Client: The target is the archaeal GimC subunit beta, with this sequence: MEENNLEKLTLDYQKVEEQLQALSMQREQFTAQKDELSHAKEQIEGSSGKIYSSVGGAIVEATKEAALEDINEKSELTDMRLTMLKKQIDELKKREQELREKVMSMVNGQKGK

The starting nanobody is: QVQLQESGGGLVQAGGSLRLSCTASGRTDGINAMGWFRQAPGKDREFVAAISWAGGTTDNAGSVKGRFTISRDNAKNTVYLQMNSLKPEDTAVYYCAALAQEGSTSPHTSNYWGQGTQVTVSS

The two are predicted to dock like this:
């Protein structure tokens, strides 16, 4: 009875850890994407030559203004993803700590008896 | 600060279509983007699609690309998700999200969420 509950809590804890690892990898991916957009913005702002952008897989000439607007819009979408990931990771970290405390409480309660 | 209300969910047969709507109210002048996430039973909430508010640039998850189309009506503060060729795997609670400024002068943004609408795709 108590061992089955401890086993279930331990499995839940492992599941939360796996979820945190997966979400952290996604956060790294979108952080890198945001960094790439910031770098592209700097290169465009410093450019005096022709600007080319990717549209549906094709490369086309663009004005500085259009290229910067495209970067800003993509950055907003990336921010939406990162903000959601931060919330999910924070919630799972709280769940992880709650599960850790429950497992430790059950282990300590068994030993004190 | 931003309140979101979804509608349009329901039960549909595989291969069918649904159109979800989400209307924003409250402090809507600071909305940067709106979109849809979904959560199937026993799974994490996952990204579906988003649209930048000013320019209308879209982003879709690979699993729904070509089947789902996100669009917006800025005048009504409403975002839409047209879902075609629905599969049982699309069964989930669909949540509207908005990325919006926290205050009129704040540089910080937050995601705001609706209560969700159920979409069930039967085989």

Consultant: Every structure and effect here is computed rather than measured, with each outcome reflecting how a model rates the predicted interface.

Client: Numbering each chain sequentially, what happens when the binder changes G to N at position 55 and N to V at position 111?

Consultant: The pair is predicted to impair binding severely. Originally, the G55 backbone hydrogen-bonds to target E73, while N111 bonds to the backbone of target M80 and rests against T83. Valine cannot make that side-chain bond, but the variant has no reliable pose to confirm a cause. The starting design remains the baseline.

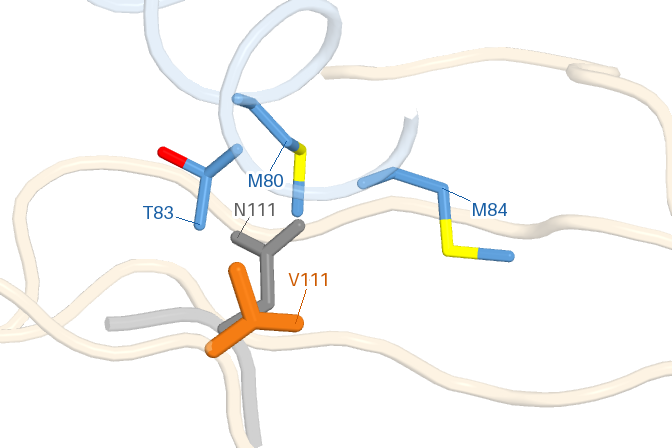
N to V at position 111 is overlaid on the baseline pose, with the old side chain gray, the new one orange and target M80, T83 and M84 blue. Dashes in these pictures mark polar contacts in a single prediction; some don't hold up in repeat predictions, and the text doesn't count them.

Client: What about N to H at position 32 with A to M at position 33?

Consultant: Predicted affinity is far lower. In the baseline, N32 lies against target E76, and neighboring A33 in CDR1 grazes target L77 and M80. A long methionine might crowd that space, though the new contacts are too uncertain to tell.

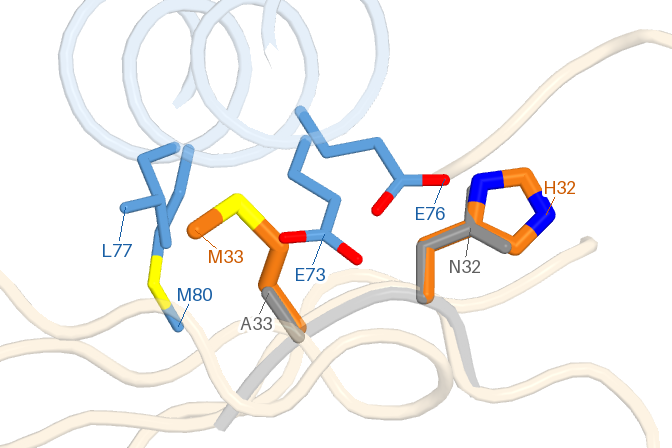
N to H at position 32 and A to M at position 33 are overlaid near target E73, E76, L77 and M80.

Client: And I to L at position 51 with N to R at position 111?

Consultant: This variant is much less likely to bind, by the model. I51 only brushes target L77, whereas N111 bonds to the target backbone. Arginine may be too long to replace it, but without a trustworthy pose neither change can be singled out.

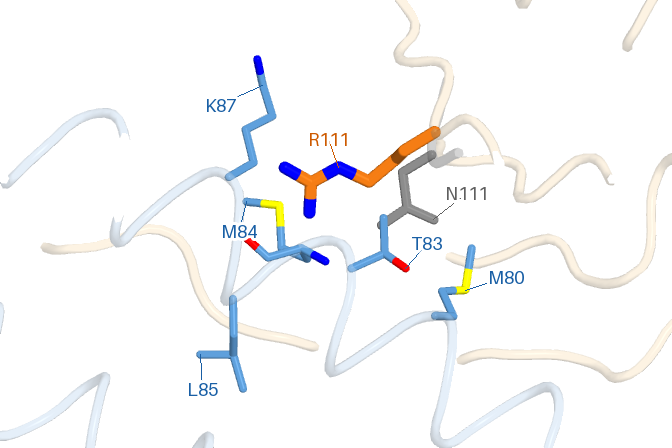
N to R at position 111 is overlaid near target M80, T83, M84 and K87.

Client: How about T to I at position 57 and T to G at position 58?

Consultant: They are predicted to destabilize the complex greatly. T57 in CDR2 hydrogen-bonds to target E73 and leans on L77, which the binder's T58 hardly reaches. Isoleucine lacks a hydroxyl and glycine may loosen the backbone, although no dependable pose supports either explanation.

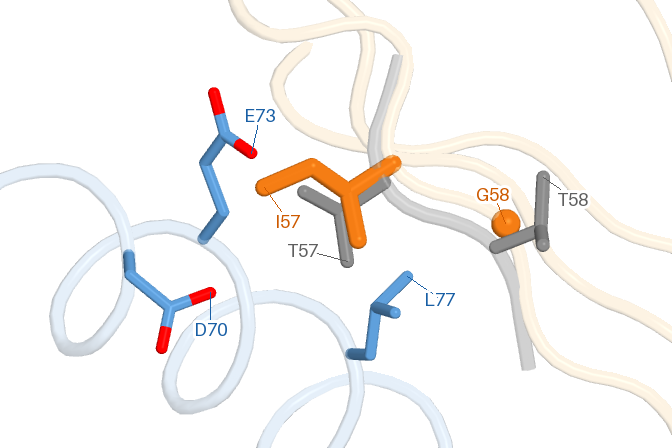
T to I at position 57 and T to G at position 58 are overlaid near target D70, E73 and L77.

Client: What follows from A to W at position 97 and S to Q at position 110?

Consultant: The predicted effect is strongly negative. These small CDR3 residues skim target M80 and T83, respectively. Tryptophan may need more room than exists there, but the model cannot place this variant with confidence.

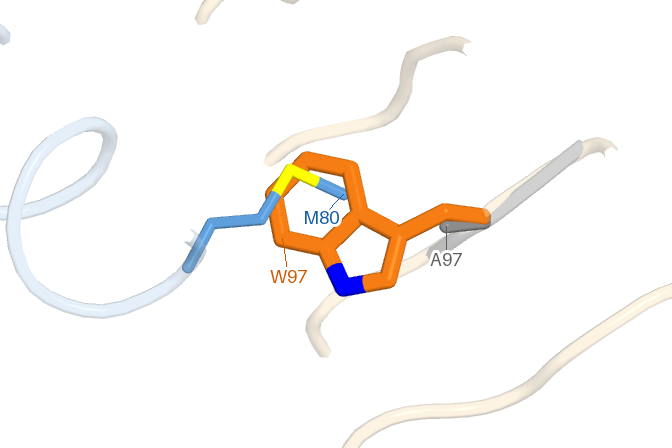
A to W at position 97 is overlaid near target M80.

Client: What about I to P at position 51 with L to V at position 99?

Consultant: Predicted affinity drops sharply. L99 sits against target D79 and M80, while I51 is marginal to the interface. Proline could distort the start of CDR2 and valine could fall short of the target, but the variant's placement is unresolved.

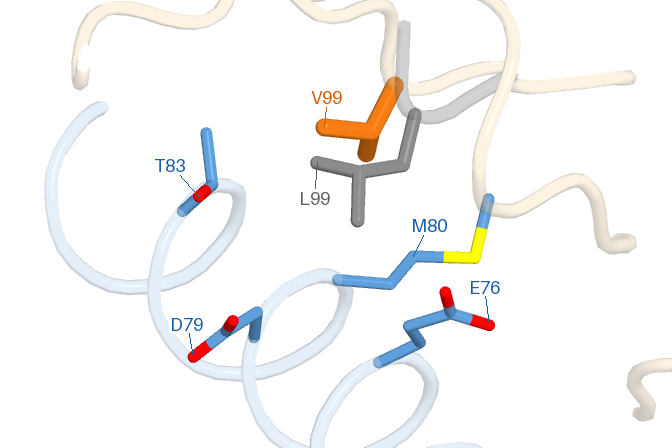
L to V at position 99 is overlaid near target E76, D79, M80 and T83.

Client: And N to K at position 32 with S to T at position 52?

Consultant: This pair is predicted to improve binding, and it becomes the baseline. S52 simply rests against target E73. T52 also hydrogen-bonds to it and reaches target L77, and the binder's T57 gains a backbone bond to E73. Threonine's hydroxyl and methyl plausibly suit this acidic and hydrophobic patch. K32 keeps the contact with target E76, where its positive charge may help, though the contributions cannot be separated.

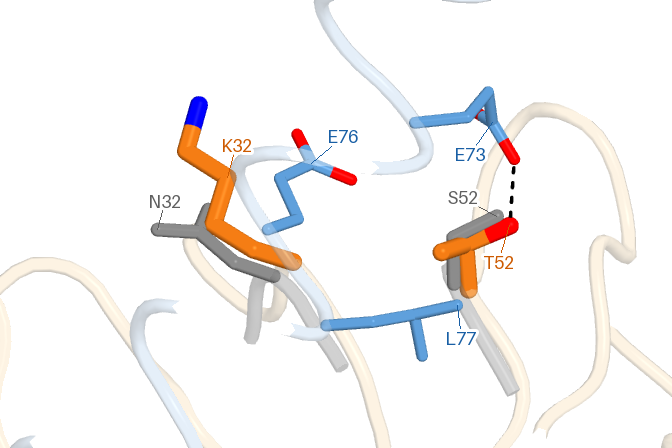
S to T at position 52 and N to K at position 32 appear with target E73, E76 and L77.

Client: What happens with K to D at position 32 and N to D at position 111?

Consultant: Predicted affinity is lower. The binder shifts: residue 32 leaves target E76 for a salt bridge with R81, and residue 111 trades target M80 and T83 for L77. Added negative charge may sit poorly near the target's acidic residues, despite the new bridge.

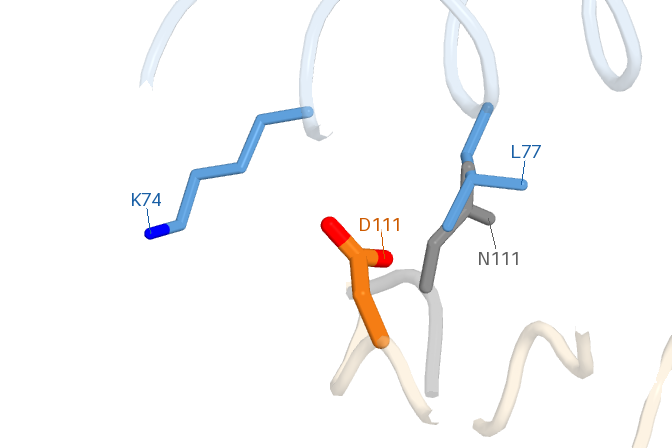
N to D at position 111 appears with target K74 and L77, the old binder overlaid on the new pose.

Client: How about G to N at position 55 with N to Y at position 111?

Consultant: The model makes binding far less likely. The changes put G55's bond to target E73 and N111's bond to target M80 at risk. Tyrosine's bulk may be a problem, but no credible pose shows what replaces those contacts.

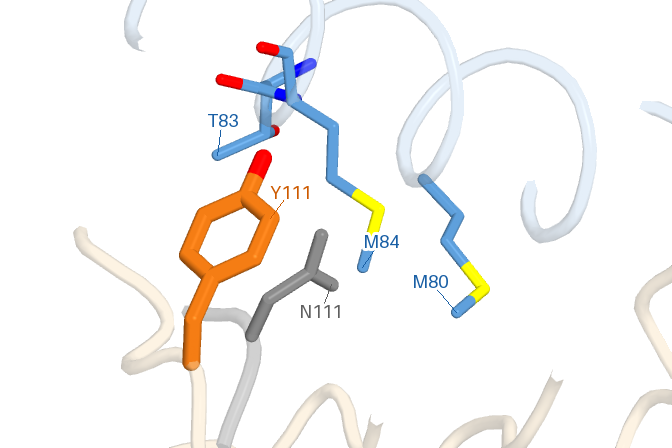
N to Y at position 111 appears with target M80, T83 and M84.

Client: And A to F at position 50 with T to V at position 58?

Consultant: These are predicted to destabilize the complex severely. Both original residues lie at the fringe of target L77, with A50 also near target M80. A phenyl ring might overfill that gap, though the new arrangement is uncertain.

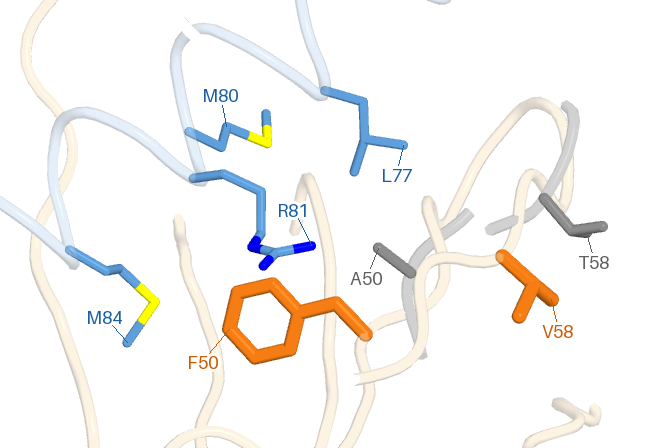
A to F at position 50 and T to V at position 58 appear with target L77, M80, R81 and M84.

Client: What about D to L at position 59 and L to N at position 99?

Consultant: The predicted effect is negative. L59 touches target R81 but cannot keep aspartate's salt bridge. N99 retains target M80 and gains a hydrogen bond to T83, while losing E76 and D79. The new bond apparently does not repay those losses.

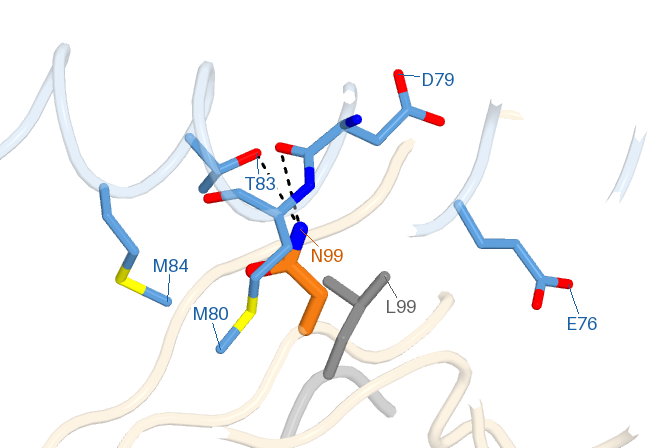
L to N at position 99 appears with target E76, D79, M80 and T83.

Client: What follows from A to V at position 33 and N to G at position 111?

Consultant: Predicted affinity is much higher, and both changes join the baseline. Where alanine only grazes target M80, V33 fits against it and E76. G111 gives up asparagine's contacts for a backbone hydrogen bond to target K87. The binder's A97 now meets target M80, and its D59 exchanges the R81 salt bridge for contact with target L77. A little more bulk at one site and less at the other may let the surfaces settle together.

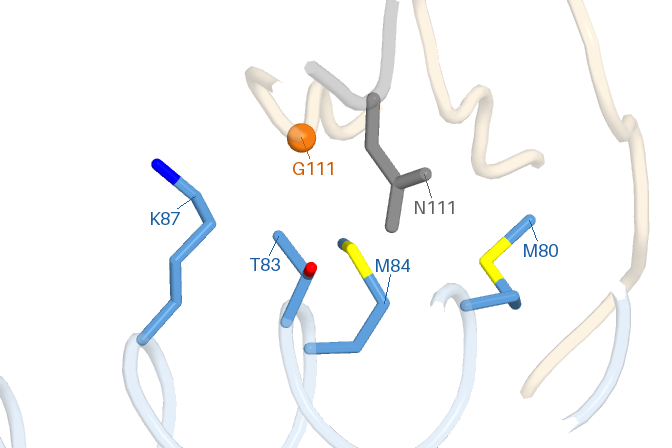
N to G at position 111 appears with target M80, T83, M84 and K87.

Client: How about L to Y at position 99 with G to W at position 111?

Consultant: They are predicted to impair binding. Y99 keeps target M80 and T83 but loses D79. W111 spreads over target M80, M84 and K87 and bonds to T83. Elsewhere, V33 reaches target L77 and D59 regains its salt bridge. However, the backbone bond to K87 disappears, as does A97's contact with M80, suggesting that the rings compromise the fit.

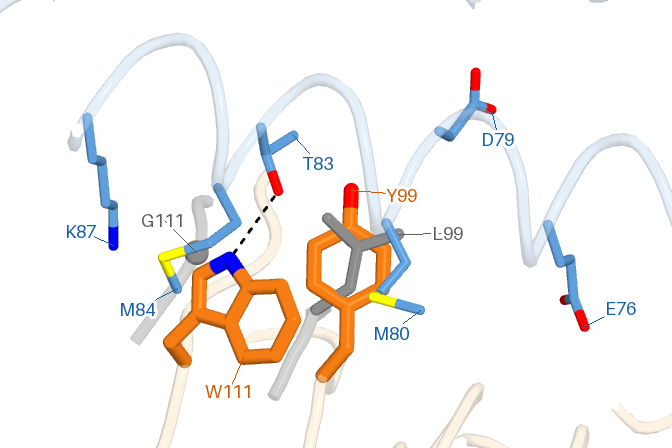
L to Y at position 99 and G to W at position 111 appear with target D79, M80, T83, M84 and K87.

Client: And T to I at position 52 with D to S at position 59?

Consultant: This variant is less likely to bind, by the model. Both positions still touch target L77, but I52 meets target E73 without a hydrogen bond, and the binder's G55 and T57 lose their backbone bonds to it. Threonine's hydroxyl may help organize that network.

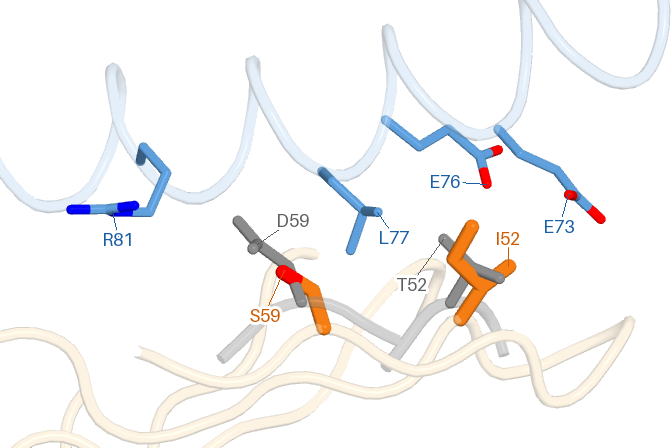
T to I at position 52 and D to S at position 59 appear with target E73, E76, L77 and R81.

Client: What about I to V at position 51 and S to G at position 110?

Consultant: Predicted affinity is essentially unchanged, so the baseline stays. Before and after, these positions only brush target L77 and T83, respectively, which may be why trimming them matters little.

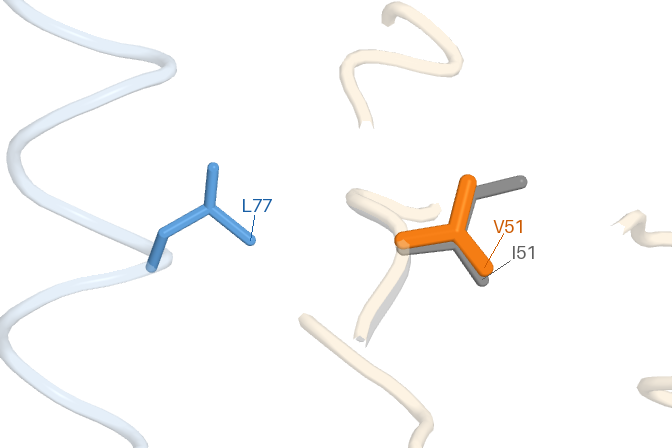
I to V at position 51 appears with target L77.

Client: What happens with G to H at position 55 and A to L at position 98?

Consultant: The predicted effect is about neutral, and neither change is kept. H55 loses glycine's backbone bond to target E73, but bonds to target E69 and rests against both, perhaps an even trade. Residue 98 remains at the edge of target M80 and M84.

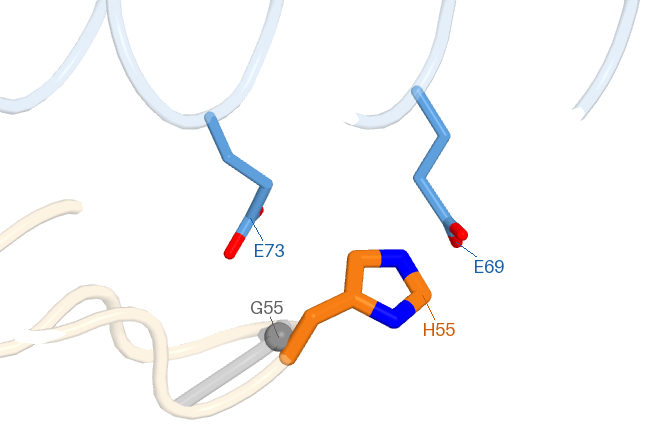
G to H at position 55 appears with target E69 and E73.

Client: And V to W at position 33 with G to K at position 111?

Consultant: The pair is predicted to destabilize the complex. W33 adds target L77 to valine's contacts, while K111 loses the bond to target K87 and scarcely reaches M80. The pose shifts, perhaps to accommodate the bulk. The binder's K32 and F37 gain contacts, but its T52 and T57 backbone lose bonds to target E73, its R45 loses one to target Q88, and its D44 approaches the like-charged target E91.

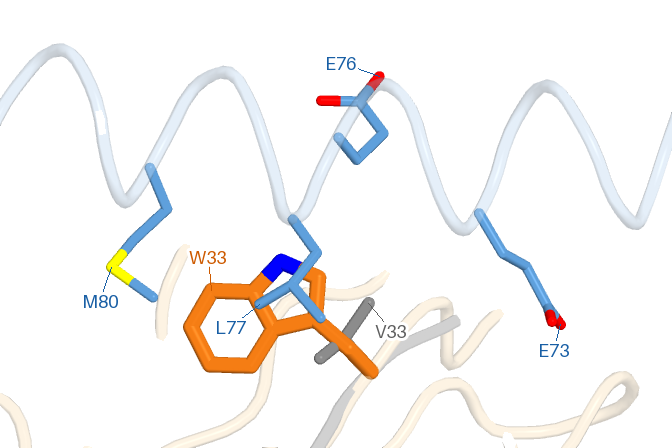
V to W at position 33 appears with target E73, E76, L77 and M80, the old binder overlaid on the new pose.

Client: Which design is best overall?

Consultant: It combines N to K at position 32, A to V at position 33, S to T at position 52 and N to G at position 111. Its modelled interface is confident, and its predicted affinity is far above the starting design's. Its sequence is: QVQLQESGGGLVQAGGSLRLSCTASGRTDGIKVMGWFRQAPGKDREFVAAITWAGGTTDNAGSVKGRFTISRDNAKNTVYLQMNSLKPEDTAVYYCAALAQEGSTSPHTSGYWGQGTQVTVSS

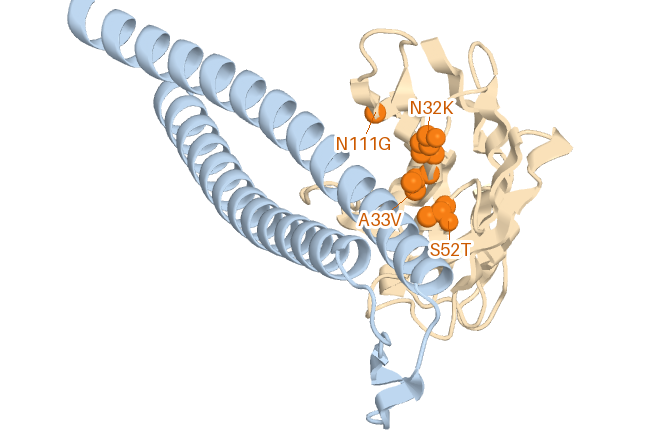
The whole complex shows the target in pale blue and the binder in pale orange, with changed side chains as orange spheres.

Client: What does this target want from a binder?

Consultant: The predictions favor close packing along the target's helical L77, M80 and M84, with hydrogen bonds at either end. At one end, target E73 suits the hydroxyl-bearing T52 and T57 and the CDR2 backbone, with the binder's K32 beside target E76. At the other, the backbones of binder G111 and R45 engage target K87 and Q88. Between them, the binder's modest hydrophobic residues V33, A97 and L99 surround M80. Its framework aromatics F37 and W113 cover M84, and F47 meets target R81, though no variant tests these.

The predictions disfavor bulky residues at binder positions 33, 50, 97 and 111, losing the hydroxyls at 52 or 57, and replacing L99. Because the changes come in pairs, each of these preferences is an inference. Overall, the model appears to favor a snug fit that preserves the E73 bonds over an added salt bridge or a larger side chain.